# Antibody Fv variants against the molybdopterin synthase catalytic subunit

The target is the molybdopterin synthase catalytic subunit from Desulfovibrionaceae.

Target sequence: MDISKTIAELKTLPGFLEKVGMVLVHNGVARATSRKGAPVATLEVKVDQDMVEKFRQEGEAMPGMFRVLVEARAGTFAPGDDLLFIVAAGDIREHVLASLTHTLTRIKAEAITKTEIAP

Starting Fv, numbered sequentially along each chain: VH: EVQLVQSGAEVKKPGESLKISCKGSGYDFTKFWIGWVRQMPGKGLEWMGIILAENNIIRYSPSFQGQVTISADKSITTAYLQWSSLKASDTAMYYCARESRRSFGTFEYWGQGTLVTVSS VL: DIVMTQTPLSSPVTLGQPASISCRSSQSLLNLNGNNYFSWLQQRPGQPPRLLIYKASNRASGVPDRFSGSGAGTDFTLKISRVEAEDVGVYYCMQGVHFLLTFGGGTKVEIK

Structure prediction before any mutation:
Amino acid sequence: MDISKTIAELKTLPGFLEKVGMVLVHNGVARATSRKGAPVATLEVKVDQDMVEKFRQEGEAMPGMFRVLVEARAGTFAPGDDLLFIVAAGDIREHVLASLTHTLTRIKAEAITKTEIAP
Amino acid sequence: EVQLVQSGAEVKKPGESLKISCKGSGYDFTKFWIGWVRQMPGKGLEWMGIILAENNIIRYSPSFQGQVTISADKSITTAYLQWSSLKASDTAMYYCARESRRSFGTFEYWGQGTLVTVSS
Amino acid sequence: DIVMTQTPLSSPVTLGQPASISCRSSQSLLNLNGNNYFSWLQQRPGQPPRLLIYKASNRASGVPDRFSGSGAGTDFTLKISRVEAEDVGVYYCMQGVHFLLTFGGGTKVEIK
């Protein structure tokens, strides 16, 4: 996903100028270390794309939301690679933060499986 | 086993209030959308609205916005459909349905229905 | 709103013969992930609706293999290869691409 291009495209949609006061972006990146500090050489990611779409729609249905866009990547990744993009556009900060938190939390808990591979 | 059990049939007069229920069991109630569907006598199916109990996210069909209240009680795994003032035109069968885990907008499990009759 | 249009409105069928029901949507139901968020429901007389087909072509659990769904985008078909007495009822199509969910008007299948 090209985030700058995606935001520019959102701004062209009917209703954006009236309804959107905040665009918030999550850009999930593969780390070279696990949560416990162990080295990671590669990351294997499986994605349930139907579940991703479900949670995208849940986030978009929350109060004050205009659009929620998601790209969740499956495959083999190296540290520094982008894994997950969420672009949440809505009326006010409180609504957009709540929507992004819900969407991200559900996707990571229920739609994504990661396997970290040591050097 | 996933089950949705609705409250029993109701006979009411115009102007009365009513709250009907849909109890879900056999799954994590808070993680799935519950929808309400009206079927008027001899007519097709109409979506009324949907609820996700975890965050109390509620969306109504435009035709039903302001006409009914959808709610849920997580502690007893029950969704509700409520009228403050019934009309004769509310006479219908009402179904609750739970979404599929695999696909939003797919409703895999259905309650048995609650017949509501509103007459003078 | 996404309008769902079913044809025919009524389908009288001889036992053991095939039946075919069409549904057209006013907008594409194809997601960028390659799935069509489209369902077929069956409602037998006096019973609640039952899911038959999800994502255009997948049979739900416990649905006999005489039921098949096909189509993509805006044009979808439900086929019953050999109609049985228990297949009498009303069949509805449904879209699930947006929270403003919509049904088709229904197709009544009956034995003549």

All structures and binding outcomes here are computational predictions, not measurements.

## Step 1: Serine in place of heavy Phe104

Heavy Phe104, in CDR-H3, rests against target Lys54 and Gln57. Serine is predicted to be neutral, so the starting design remains the incumbent, the best so far. The serine contacts target Glu53 and Gln57 and hydrogen-bonds to the Lys54 backbone, which may offset the loss of the ring.

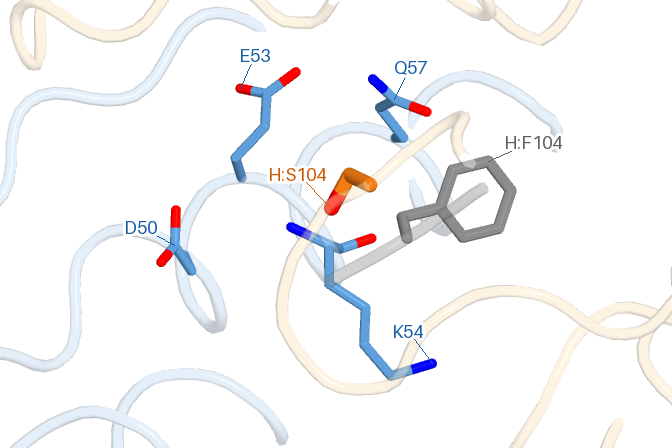
Serine (orange) in place of heavy Phe104 (gray), with target Asp50, Glu53, Lys54 and Gln57 (blue). These views use one predicted model apiece and draw its polar contacts as dashes; some don't hold up in repeat predictions, and the text doesn't count them.

## Step 2: Isoleucine in place of light Val97

Light Val97, in CDR-L3, only grazes target Gln57. Predicted affinity is higher with isoleucine, and this variant becomes the incumbent. Isoleucine makes the same marginal contact, while heavy Arg101 loses its salt bridge to target Glu110, so the contacts do not explain the gain.

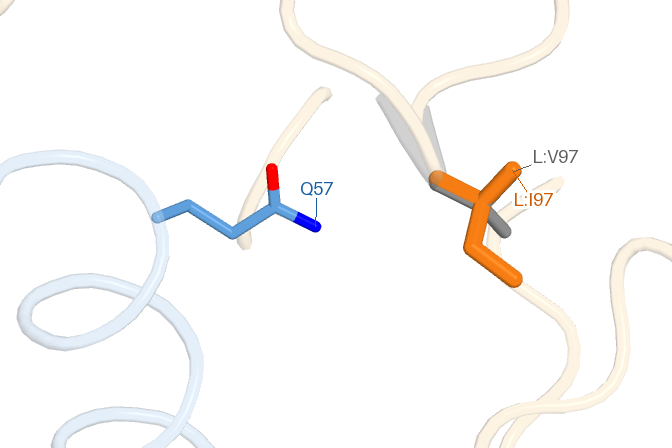
Isoleucine in place of light Val97, with target Gln57.

## Step 3: Arginine in place of heavy Ser100, aspartate in place of light Asn31

Heavy Ser100, in CDR-H3, brushes target Lys54, and light Asn31, in CDR-L1, hydrogen-bonds to target Glu53. The pair is far inferior by the score and is dropped. The variant cannot be placed reliably on the target. Aspartate might repel target Glu53, but either mutation could be responsible.

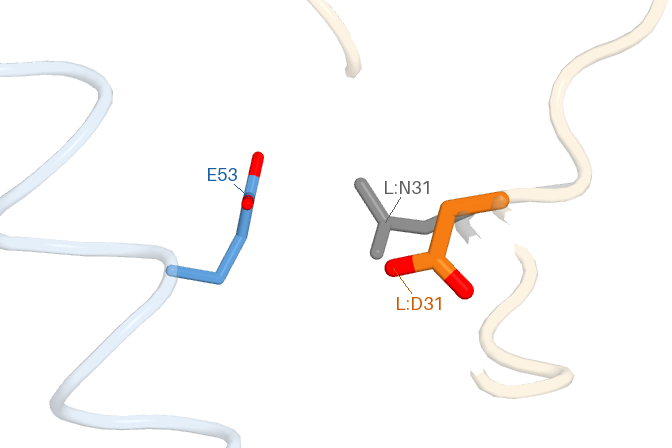
Aspartate in place of light Asn31, overlaid on the incumbent's pose, with target Glu53.

## Step 4: Histidines in place of heavy Asn55 and Phe104

Heavy Asn55, in CDR-H2, hydrogen-bonds to target His102, while heavy Phe104 lies against target Lys54 and Gln57. Predicted affinity is about the same, and the incumbent stays. The histidines preserve these contacts, which probably explains the tolerance. Added packing against target Met62 and a hydrogen bond to target Gln57 bring no evident advantage.

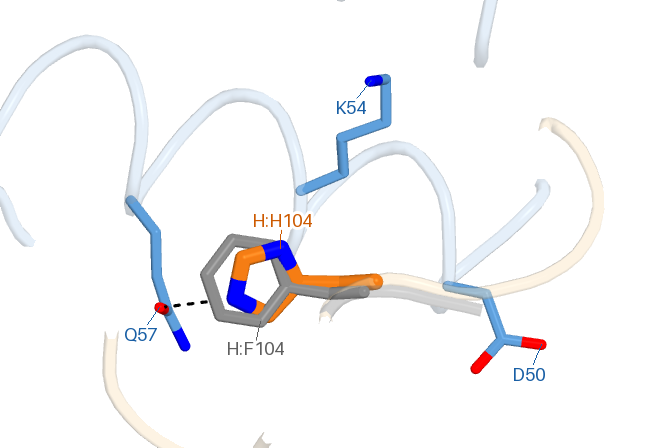
Histidine in place of heavy Phe104, with target Asp50, Lys54 and Gln57.

## Step 5: Isoleucine in place of light Phe99

Light Phe99, in CDR-L3, sits against target Ala61. The mutation is predicted to be neutral and is not kept. Isoleucine only skims target Gln57 and Ala61, but new contacts between light Asn33 and target Gln49 may compensate.

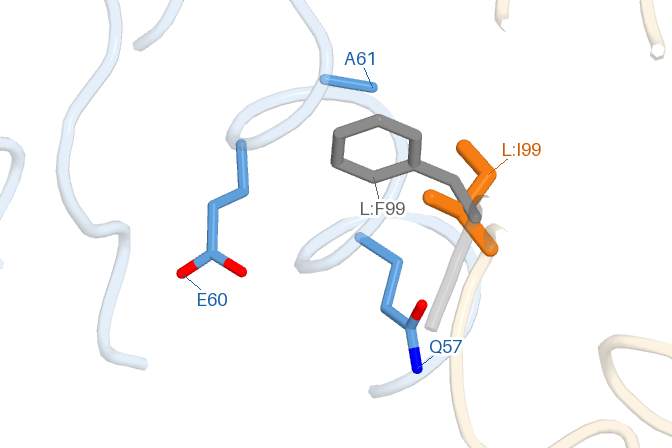
Isoleucine in place of light Phe99, with target Gln57, Glu60 and Ala61.

## Step 6: Phenylalanine in place of heavy Arg102

Heavy Arg102, in CDR-H3, forms a salt bridge with target Asp48. Phenylalanine is computed to be unfavorable, so arginine stays. The ring finds no stable partner on the target, suggesting that a charge pair is given up for nothing in return.

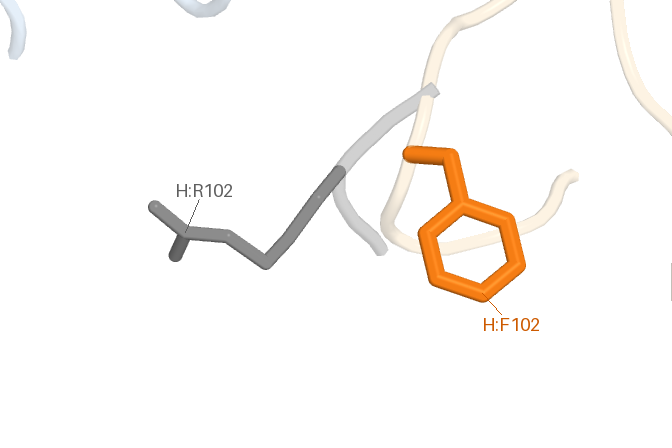
Phenylalanine in place of heavy Arg102, with the incumbent overlaid on the variant's pose.

## Step 7: Serines in place of heavy Asn55 and Phe104

Heavy Asn55 still bonds to target His102, and heavy Phe104 still covers target Lys54 and Gln57. Predicted affinity is much higher, and both serines join light Ile97 in the incumbent.

Heavy Ser55 hydrogen-bonds to target Arg106, and heavy Ser104 to the backbone of target Lys54. Heavy Glu54 gains a salt bridge to target Arg106, while heavy Glu99 and Arg102 lose their salt bridges. Smaller side chains may let the loops settle differently against the target's helices. Neither serine earns the credit alone: heavy Ser104 is neutral in step 1, on another background, and heavy Ser55 is not tested separately.

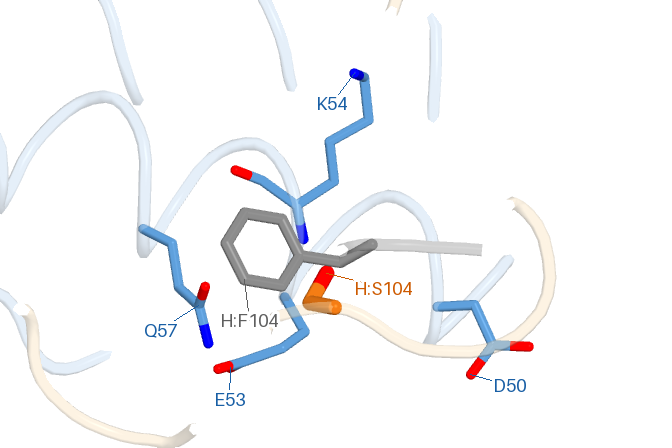
Serine in place of heavy Phe104 in the double mutant, with target Asp50, Glu53, Lys54 and Gln57.

## Step 8: Phenylalanine in place of heavy Ile57, isoleucine in place of heavy Ser104

Heavy Ile57, in CDR-H2, nestles against target Glu58, Ala61 and Met62, and heavy Ser104 bonds to the target Lys54 backbone. Together the mutations are predicted to be strongly deleterious, and neither is kept. Phenylalanine contacts only target Ala61. The new isoleucine meets target Lys54 and Gln57 but has no hydroxyl for the backbone bond. Either loss could matter, as could the broken salt bridge between heavy Glu54 and target Arg106.

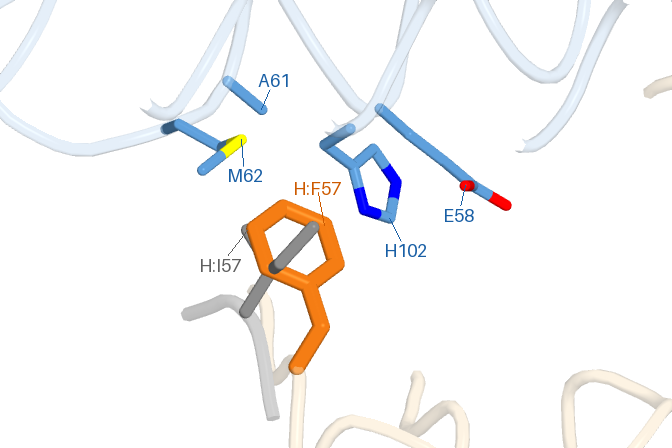
Phenylalanine in place of heavy Ile57, with target Glu58, Ala61, Met62 and His102.

## Step 9: Lysine in place of heavy Gly105

Heavy Gly105, in CDR-H3, makes only glancing contact with target Gln57. With lysine, predicted affinity is much lower, so glycine stays. Lysine hydrogen-bonds to target Gln57, but heavy Arg59 and light His98 each lose a contact with target Glu60. A long side chain here may disturb the surrounding fit.

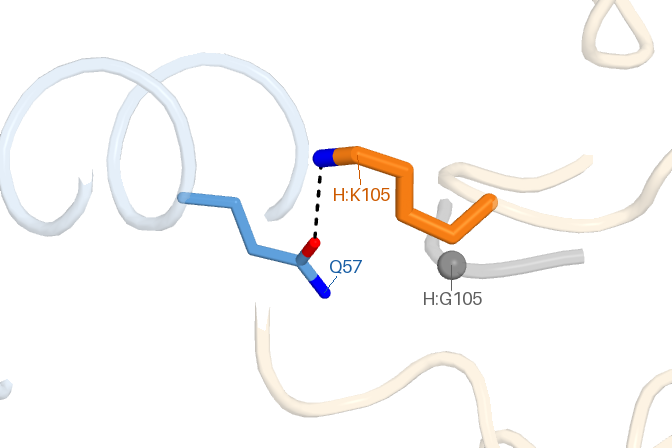
Lysine in place of heavy Gly105, with target Gln57.

## Step 10: Phenylalanine in place of light Ile97

In the incumbent, the backbone of light Ile97 hydrogen-bonds to target Arg56. Phenylalanine is far inferior by the score and is rejected. It adds a backbone bond to target Gln57, yet heavy Ile57 leaves target Glu58 and heavy Arg59 loses its bond to target Glu60. The site seems to accommodate valine or isoleucine more readily than a bulky ring.

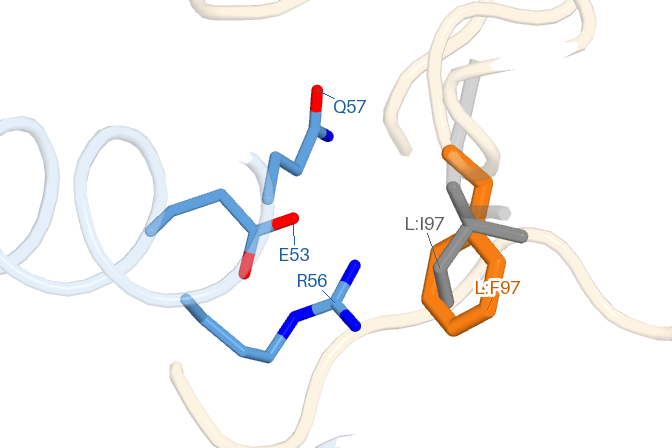
Phenylalanine in place of light Ile97, with target Glu53, Arg56 and Gln57.

## Step 11: Tyrosine in place of light His98

Light His98, in CDR-L3, lies against target Glu60 and Arg67 and hydrogen-bonds to the glutamate. The mutation is computed to be highly unfavorable, and histidine is retained. Tyrosine contacts target Arg56 and Arg67 but not Glu60, probably because its more distant hydroxyl cannot stand in for histidine's ring nitrogen.

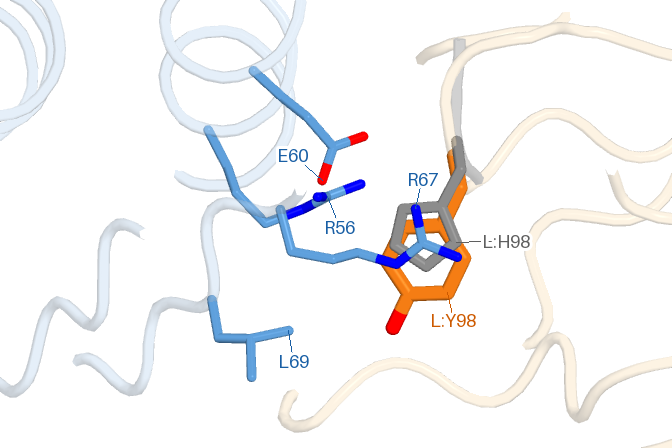
Tyrosine in place of light His98, with target Arg56, Glu60, Arg67 and Leu69.

## Step 12: Histidine in place of light Tyr37

Light Tyr37, in CDR-L1, leans on target Glu53. Histidine gives much lower predicted affinity, and the incumbent stands. The smaller ring scarcely reaches target Glu53 and Gln57, so tyrosine's length appears to matter.

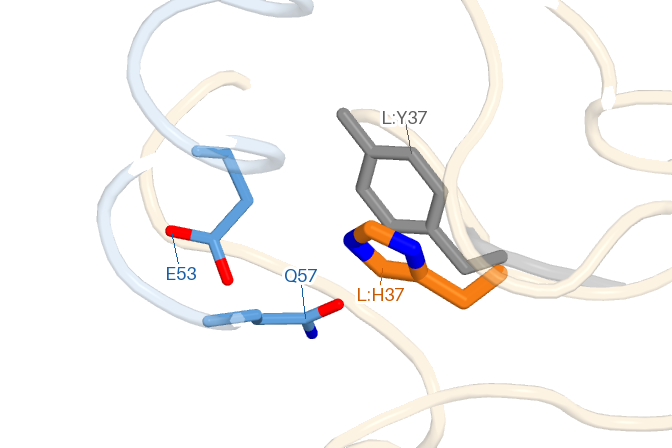
Histidine in place of light Tyr37, with target Glu53 and Gln57 and the incumbent overlaid on the variant's pose.

## Step 13: Glutamate in place of light Asn31

Light Asn31 hydrogen-bonds to target Glu53. Glutamate is predicted to be strongly deleterious and is discarded. The bond disappears, the Fv shifts, and the new side chain just grazes target Leu69. Repulsion between carboxylates is a likely cause, consistent with the aspartate variant in step 3.

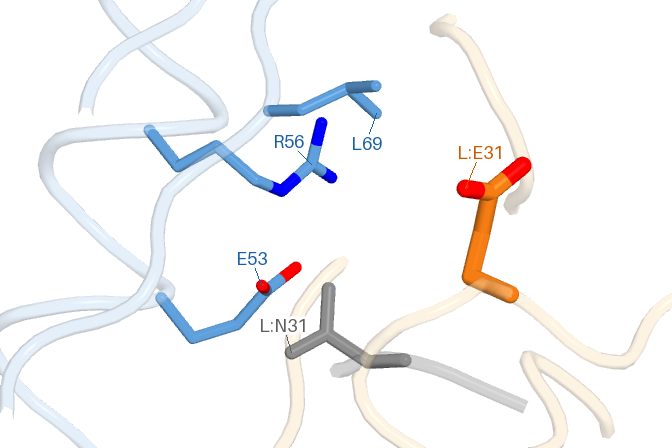
Glutamate in place of light Asn31, with target Glu53, Arg56 and Leu69.

## Step 14: Arginine in place of heavy Ser104

Heavy Ser104 bonds to the backbone of target Lys54. By the score, arginine is far inferior, so serine remains. Arginine engages target Gln57 instead, the Fv moves, and heavy Trp33 loses contact with target Ala61. Size alone is an incomplete explanation, since phenylalanine and histidine are tolerated earlier. The arrangement reached in step 7 may depend on serine's backbone bond.

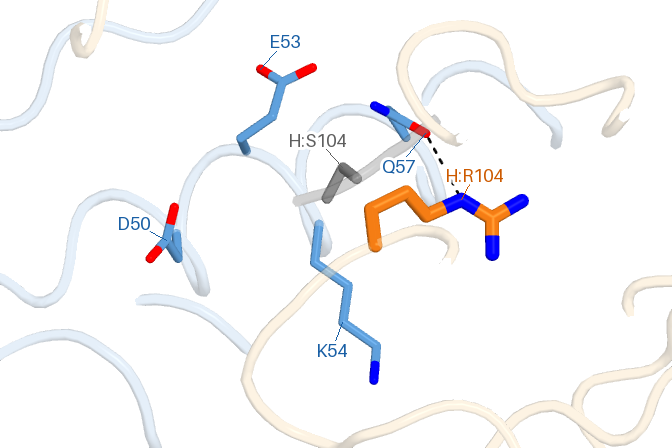
Arginine in place of heavy Ser104, with target Asp50, Glu53, Lys54 and Gln57.

## Step 15: Proline in place of light Leu100

Light Leu100, in CDR-L3, has no persistent contact with the target. Proline is predicted to be beneficial and enters the incumbent. It has no lasting contact either, but light Leu32 now meets target Glu71, and light Asn33 meets target Gln49. Proline restricts the backbone, so it may act indirectly through loop shape.

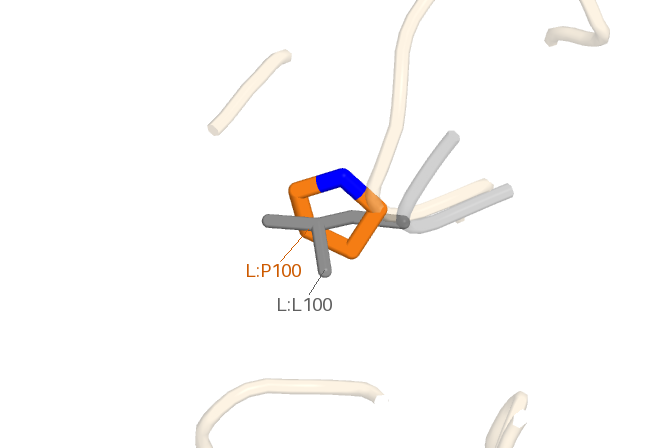
Proline in place of light Leu100.

## The resulting design

The best design overall carries heavy Ser55 and Ser104 with light Ile97 and Pro100. Its predicted affinity is much higher than that of the start, and its interface is modelled with confidence.

Final Fv: VH: EVQLVQSGAEVKKPGESLKISCKGSGYDFTKFWIGWVRQMPGKGLEWMGIILAESNIIRYSPSFQGQVTISADKSITTAYLQWSSLKASDTAMYYCARESRRSSGTFEYWGQGTLVTVSS VL: DIVMTQTPLSSPVTLGQPASISCRSSQSLLNLNGNNYFSWLQQRPGQPPRLLIYKASNRASGVPDRFSGSGAGTDFTLKISRVEAEDVGVYYCMQGIHFPLTFGGGTKVEIK

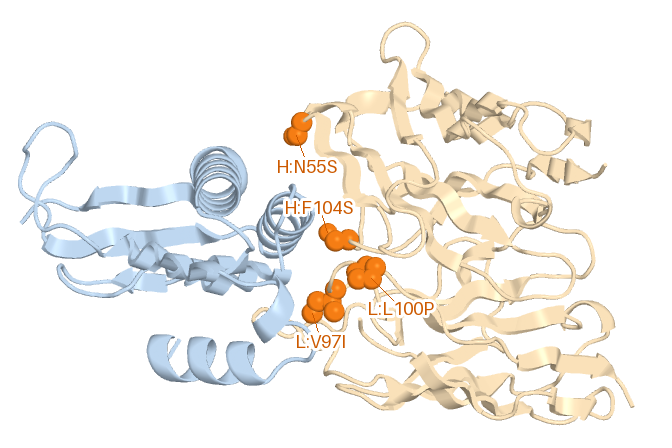
The final complex, with the target pale blue, the Fv pale orange and the mutated side chains as orange spheres.

## What this target wants from a binder

The predictions favor a binder that covers the target's helical stretch from Gln49 to Ala61 and gives its acidic residues suitable partners. On the light chain, that means a neutral hydrogen-bond donor at 31 and tyrosine at 37 for target Glu53, lysine at 55 for target Asp50, and histidine at 98 for target Glu60. Isoleucine at light 97 and proline at light 100 are favored despite little side-chain contact.

On the heavy chain, Trp33, Leu52 and Ile57 supply nonpolar packing around target Glu58, Ala61 and Met62. Heavy Glu54 pairs with target Arg106, and heavy Arg59 bonds to the target Glu60 backbone, a contact lost in several much inferior variants. Serines at heavy 55 and 104 are favored as a pair.

The predictions argue against an acid at light 31, phenylalanine at light 97 or heavy 102, histidine at light 37, tyrosine at light 98, and long basic side chains at heavy 104 or 105. They favor preserving the surrounding contacts over adding a hydrogen bond to target Gln57.